Fitting a nanobody to a helical surface of a Rhodococcus protein

The site on this target, a polyketide cyclase/dehydrase/lipid transport protein from an unclassified Rhodococcus, is a largely helical surface where alanine, glycine, leucine and tyrosine lie among arginines and glutamates. The chemical problem is to cover the nonpolar groups while leaving the charged ones with water or a partner. Every structure and every effect reported here is computed rather than measured.

Target sequence: MVATHKLSNSHITVSGRLSADRLAELAHYVAENAGSTAKIRFEGSQAGTISYSIRSWVGASMMTFDVHITNQGDCSSAKSKIDMFKTTQQTMFFIPVTPKQLLGYSMYKRFMEGLALAVRAEDPNADVQIIEQPQFV

Starting nanobody: QVQLVETGGGLVQPGGSLKLSCAASGSISSIDVLGWYRQAPGKQRELVATMWKDGTTYSEDSVKGRFTISRDNAKNTVYLQMNSLKPEDTAVYYCNAISLGFDIKEYWGQGTQVTVSS

Computed backbone of the complex, before any changes:
């Protein structure tokens, strides 16, 4: 069964005058400084895509997400995307009794909020949007 | 939790200088971005200058070369040195702090009035 969740297509978009390299530095800074009992770990980068995992305090992966950064001439953009995720749900007698929970989403949301503030601190006119939504079918 | 209080505003003649201070109630050594913003009557608040924890700074083009952001971590104070002031610099100046660590937070001061007039 493929897991689904109402927040699985949540993302941040950034468009502005910061270079692609600077956007990557800010994303990395926010990821490095986020967290309490959960951590955001850099997993690698390739072709303008930075990959992260959100891990529990014992190191178990709860979610992975990417930040796609593109250079568009005299401006650059970034967009995040949840790549893999896990859900939990309580059952009673094999019947669900709670809504599904998207593991690691609070940390993903903190990442998006932190990146928005970081970008605006150097590019106050950047177009920054945080969208919390399900994936379209 | 950080509280910010600006001082040093006032009336100054064109070409004059003024140094704004922003005293913080908590340590600013852990704050990721410190900044100064301004808002003229009837206009939107605009960024003037920011300083990152590592010392990297940004300044708006209209104030480059004239305004300098600095800080003193021991005094928990951030400064804005304003030189060669022009009437267009007249505004309320606000101190700002952004924490990007464990708890993402943004803090604002109450503002201090700067008036540049003959």
């Amino acid at each position: 069964m493929v897991a689904t969740h109402k927040l699985s297509n949540s993302h941040i978009t950034v468009s502005g005058r910061l270079s692609a390299d600077r956007l990557a530095e800010l994303a990395h800074y926010v990821a490095e400084n986020a967290g309490s009992t959960a951590k955001i770990r850099f997993e690698g980068s390739q072709a303008g895509t930075i990959s992260y995992s959100i891990r529990s305090w014992v190191g178990a992966s709860m979610m992975t997400f990417d930040v796609h950064i593109t250079n568009q001439g005299d401006c650059s953009s970034a967009k995040s995307k949840i790549d893999m995720f896990k859900t939990t749900q309580q059952t009673m007698f094999f019947i669900p009794v709670t809504p599904k929970q998207l593991l690691g989403y609070s940390m993903y949301k903190r990442f998006m909020e932190g990146l928005a503030l970081a970008v605006r601190a150097e590019d106050p006119n950047a177009d920054v949007q945080i969208i919390e939504q399900p994936q379209f079918v | 939790q950080v509280q910010l209080v600006e001082t040093g505003g006032g009336l100054v003649q064109p070409g004059g200088s003024l140094k704004l201070s922003c005293a913080a109630s908590g340590s600013i050594s852990s704050i990721d971005v410190l900044g100064w913003y301004r808002q003229a009557p009837g206009k939107q608040r605009e960024l003037v200058a920011t300083m990152w924890k590592d010392g990297t700074t940004y300044s708006e083009d209209s104030v480059k070369g004239r305004f300098t952001i600095s800080r003193d971590n021991a005094k928990n104070t951030v400064y804005l040195q304003m030189n060669s002031l022009k009437p267009e610099d007249t505004a309320v100046y606000y101190c700002n702090a952004i924490s990007l660590g464990f708890d993402i937070k943004e803090y604002w001061g109450q503002g201090t009035q700067v008036t540049v007039s003959s």

Numbering runs sequentially along each chain, without an antibody scheme. The binding loops are CDR1, CDR2 and CDR3, and all edits are in the binder.

Step 1 is Thr50Asp/Gly101Pro, and our calculations indicate that it strongly disfavors complex formation. In the starting design, CDR2 Thr50 hydrogen-bonds to the backbone of target Ala121, and CDR3 Gly101 grazes target Asn33 and Ala34. The variant has no reliable placement. Aspartate may suit that backbone poorly, or proline may distort the loop.

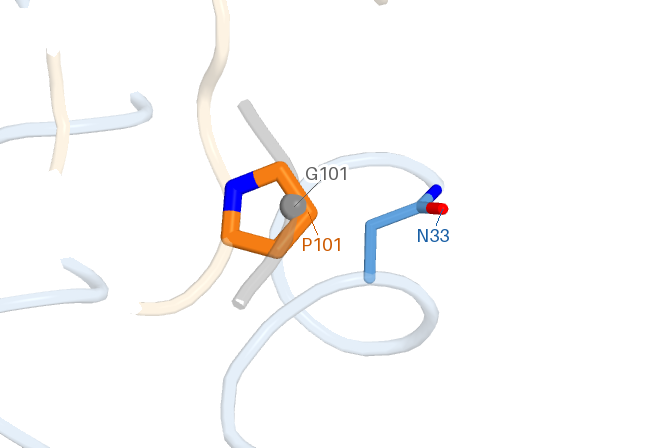
Gly101Pro near target Asn33, with the old residue gray, the new one orange and the target blue. Dashes in these pictures mark polar contacts in a single prediction; the text goes by what most predictions agree on, which may be fewer bonds.

Should step 2, Asp32Glu/Gly101Tyr, be adopted, the target is predicted to be held far more weakly. CDR1 Asp32 rests against target Tyr29 and hydrogen-bonds to it. The variant's contacts are uncertain, but glutamate could overreach that bond, and tyrosine could crowd the space around glycine.

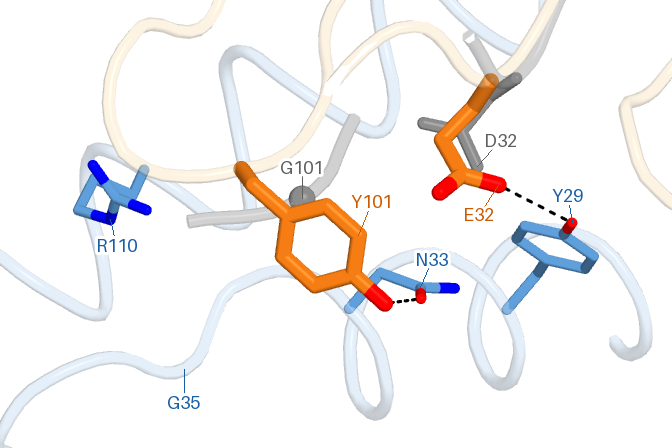
Asp32Glu/Gly101Tyr with target Tyr29, Asn33, Gly35 and Arg110.

Step 3 compares Asp32Phe/Ile104Phe with the starting design, and the better predicted binder is the starting design, by far. Phenylalanine cannot make the side-chain hydrogen bond to target Tyr29, and a ring may fit poorly where CDR3 Ile104 meets target Arg110 and Gly114. No dependable complex emerges to test either idea.

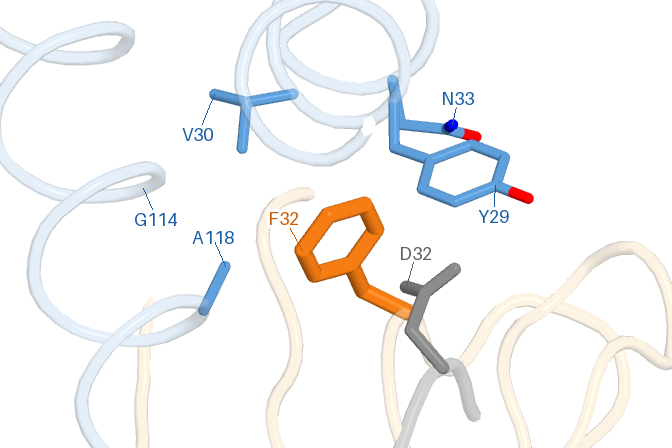
Asp32Phe with target Tyr29, Val30, Asn33, Gly114 and Ala118.

For step 4, Trp52Arg/Leu100Met, the calculations show the complex heavily disfavored. CDR2 Trp52 covers target Leu26, Tyr29 and Ala118 and hydrogen-bonds to Glu122, while CDR3 Leu100 lies against target Tyr29 and Gly114. The variant cannot be placed with confidence. Losing the broad indole ring is a plausible cause, though flexible methionine may contribute.

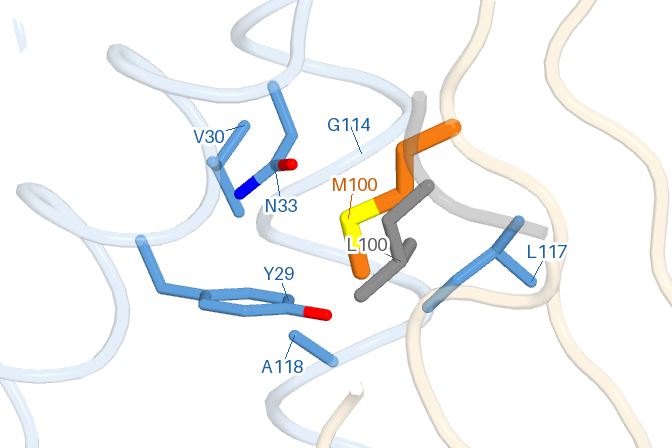
Leu100Met with target Tyr29, Val30, Gly114 and Leu117.

With step 5, Val33Ile/Gly101Thr, the target is expected to be held more tightly. In CDR1, Val33 only brushes target Ala121, whereas isoleucine, one carbon larger, settles against it. Thr101 makes little contact, but neighboring Phe102 gains a backbone-to-backbone hydrogen bond with target Asn33. Fuller packing, a shifted loop or both may help. Both edits are carried forward.

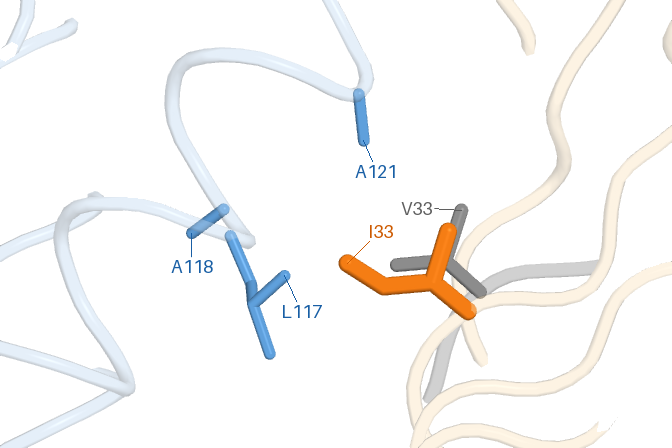
Val33Ile with target Leu117, Ala118 and Ala121.

Step 6 sets Lys53Arg/Leu100Ser against the best design so far, and the latter is much the better modelled binder. CDR2 Lys53 scarcely reaches target Tyr29, and arginine keeps its charge. Suspicion therefore falls on small, polar serine replacing leucine against target Tyr29 and Gly114, although the variant gives no trustworthy geometry.

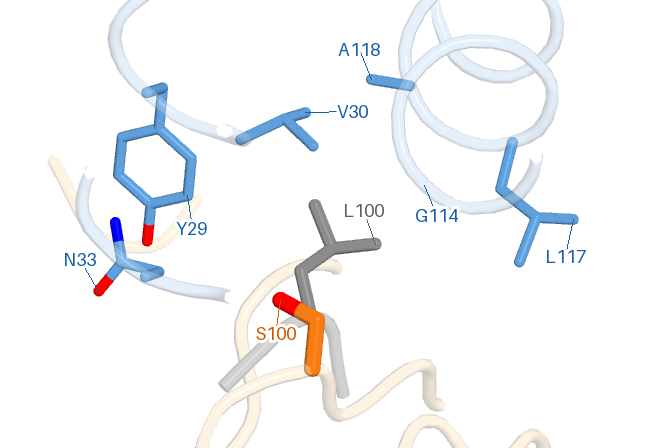
Leu100Ser, overlaid on the earlier design's pose, with target Tyr29, Val30 and Gly114.

In step 7, Ile33Thr/Ile104Arg is calculated to work strongly against association. Thr33 gives up most of the contact with target Ala121. Arg104 forms a salt bridge with target Glu113, but leaves Gly114 and brings its positive charge close to Arg110. Binder Phe102 also loses its backbone hydrogen bonds to target Asn33 and Arg110. Repulsion and lost contacts probably outweigh the salt bridge and some new packing elsewhere.

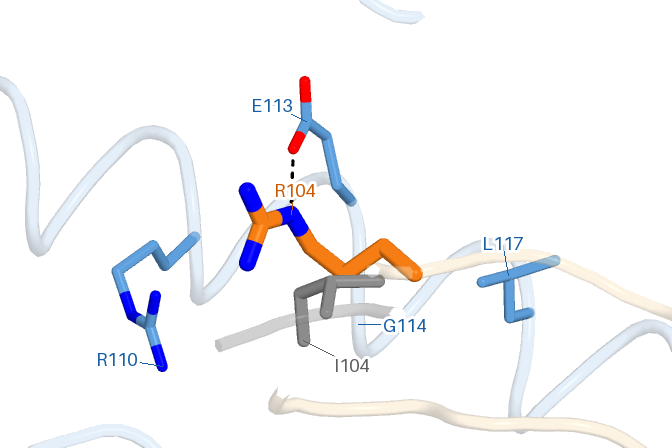
Ile104Arg with target Arg110, Glu113, Gly114 and Leu117.

If step 8, Leu100Phe/Phe102Trp, is adopted, the predicted hold on the target weakens. Phe100 keeps leucine's partners and adds target Val30, Asn33 and Ala34. Trp102 reaches target Thr37, and one of its backbone bonds moves from Asn33 to Gly35. Meanwhile binder Ile104 comes off target Gly114, so the larger rings may gain contacts at the cost of how CDR3 sits.

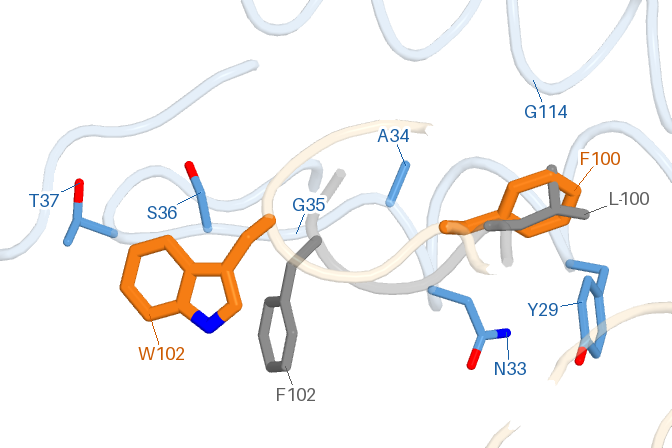
Leu100Phe/Phe102Trp with target Tyr29, Asn33 through Thr37, and Gly114.

Between step 9, Tyr58Lys/Ile104Tyr, and the best design so far, the better computed binder is the existing design. CDR2 Tyr58 trades a hydrogen bond and packing with target Glu122 for a lysine salt bridge, and Tyr104 adds contact with target Glu113. Target Ala121 switches from binder Thr50 to framework Tyr37, and binder Trp52 leaves target Ala118. These mixed changes do not clearly explain the decline.

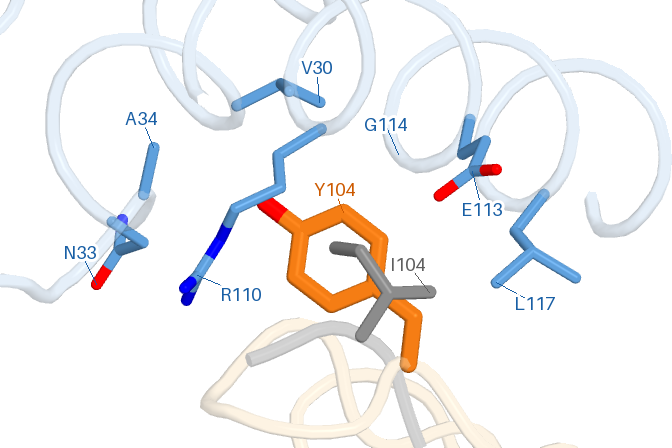
Ile104Tyr with target Arg110, Glu113, Gly114 and Leu117.

Step 10 is Tyr58Val/Phe102Thr, which our calculations find favors complex formation. Val58 only skims target Glu122, and Thr102 gives up contact with target Ser36 and backbone bonds to Asn33 and Arg110. Binder Ile33 now reaches target Ala118, which binder Trp52 leaves, and framework Tyr37 replaces Thr50 in packing against target Ala121 and bonding to its backbone. Smaller side chains may let the binder settle differently, but the Tyr37 switch also occurs in step 9 and is not a sufficient explanation. Both edits are kept.

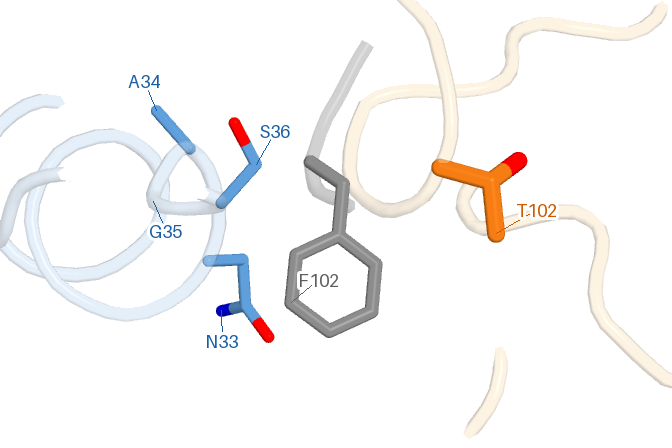
Phe102Thr with target Asn33, Ala34, Gly35 and Ser36.

Should step 11, Ile98Val/Thr101Asn, be adopted, the target is expected to be held about as tightly. In CDR3, the shorter Val98 keeps target Leu117 but loses Ala121. Asn101 gains a backbone hydrogen bond with target Arg110, while binder Ile104 loses target Gly114. These changes may cancel, and neither edit is retained.

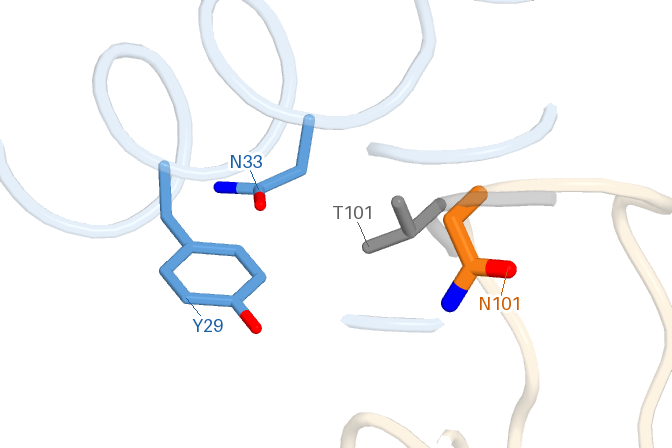
Thr101Asn with target Tyr29 and Asn33.

Of step 12, Ile98Val/Lys105Pro, and the best design so far, the latter is predicted to bind far better. Val98 again loses target Ala121. CDR3 Pro105 presses on target Leu117, which lysine hardly reaches, but binder Ile104 loses target Arg110, Glu113 and Gly114. Proline's constrained backbone may pull its neighbor off the helix, a loss that new contacts elsewhere apparently cannot repay.

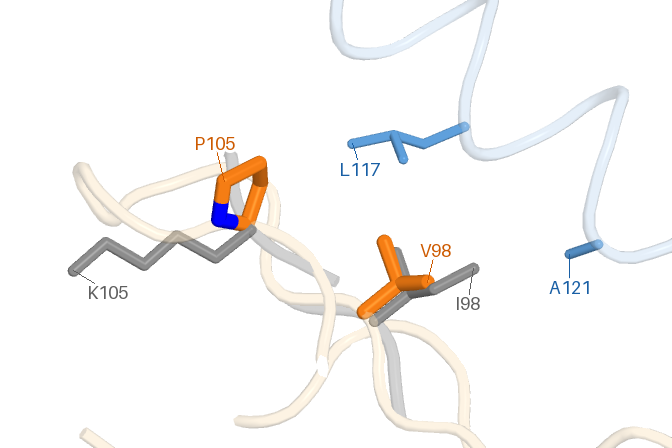
Ile98Val/Lys105Pro with target Leu117 and Ala121.

For step 13, Trp52His/Asp103Trp, the calculations point to a much less favorable complex. His52 keeps target Tyr29 but loses Leu26 and the hydrogen bond to Glu122. In CDR3, Asp103 lightly touches target Arg110, whereas Trp103 finds no steady partner. Histidine is probably too small to span the site as indole does, though the added tryptophan may carry its own cost.

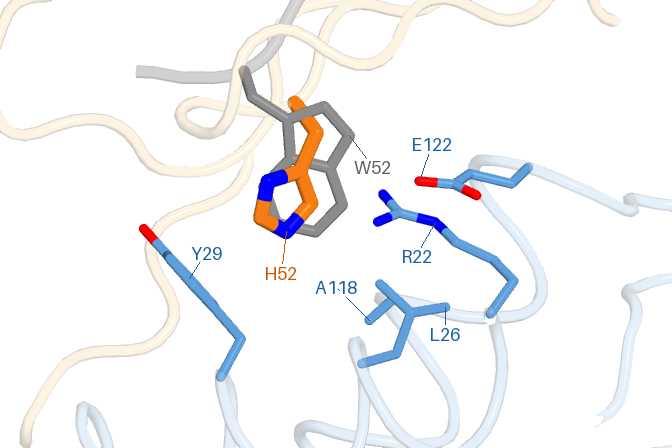
Trp52His with target Arg22, Leu26, Tyr29, Ala118 and Glu122.

With step 14, Lys53Ile/Ile98Val, the modelled grip on the target stays about the same. Binder position 53 remains at the fringe of target Tyr29, and Val98 keeps target Leu117 without Ala121. Both edits appear tolerated, and neither is carried forward.

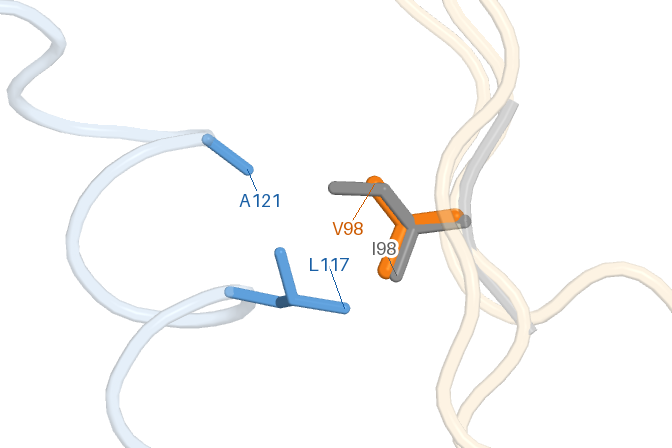
Ile98Val with target Leu117 and Ala121.

Step 15 weighs Ile98Val/Leu100Glu against the best design so far, and the existing design is by far the better predicted binder. The variant yields no reliable arrangement. Since Val98 appears in two neutral variants, glutamate is the likelier cause: it would put a charge where leucine lies against target Tyr29 and Gly114.

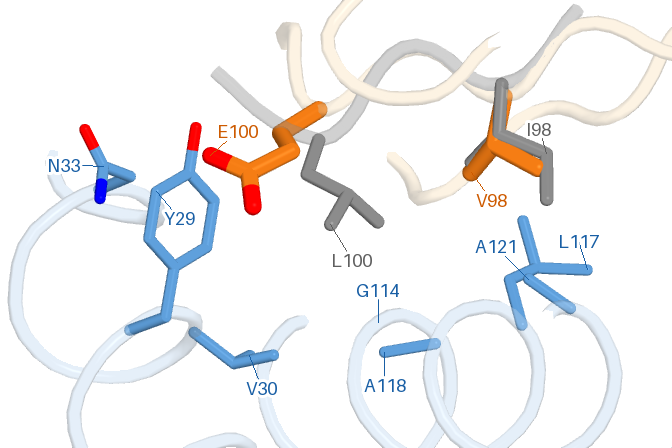
Ile98Val/Leu100Glu, overlaid on the earlier design's pose, with target Tyr29, Gly114, Leu117 and Ala121.

The best design overall carries Val33Ile/Tyr58Val/Gly101Thr/Phe102Thr. It is predicted to bind far better than the starting nanobody, with a confidently modelled interface.

Final nanobody: QVQLVETGGGLVQPGGSLKLSCAASGSISSIDILGWYRQAPGKQRELVATMWKDGTTVSEDSVKGRFTISRDNAKNTVYLQMNSLKPEDTAVYYCNAISLTTDIKEYWGQGTQVTVSS

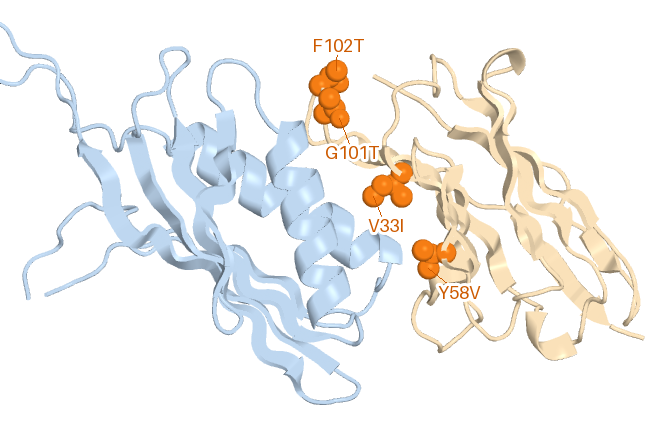
The final complex, with the target pale blue, the binder pale orange and the side chains that differ from the start as orange spheres.

The predictions favor medium-sized aliphatic side chains over this target's helices: binder Ile33 on target Ala118 and Ala121, Ile98 on Leu117 and Ala121, Leu100 on Tyr29 and Gly114, and Ile104 along Arg110, Glu113, Gly114 and Leu117. Around them sit side chains that both pack and hydrogen-bond: binder Asp32 bonds to target Tyr29, Trp52 to Glu122, and Tyr37 to the Ala121 backbone. Framework Gln44, Arg45 and Leu47 extend the interface to target Pro124 and Asn125.

Because the edits come in pairs, preferences at single positions remain inferences. In the binder, the predictions favor Ile33 together with Thr101, and compact Val58 together with Thr102, and they appear to tolerate Val98 and Ile53. They argue against polar or charged replacements for Leu100, rings at 100 or 104, arginine at 104, proline at 101 or 105, and replacing Asp32 or Trp52. A larger side chain or a new salt bridge does not by itself promise better predicted binding, especially when existing packing is lost.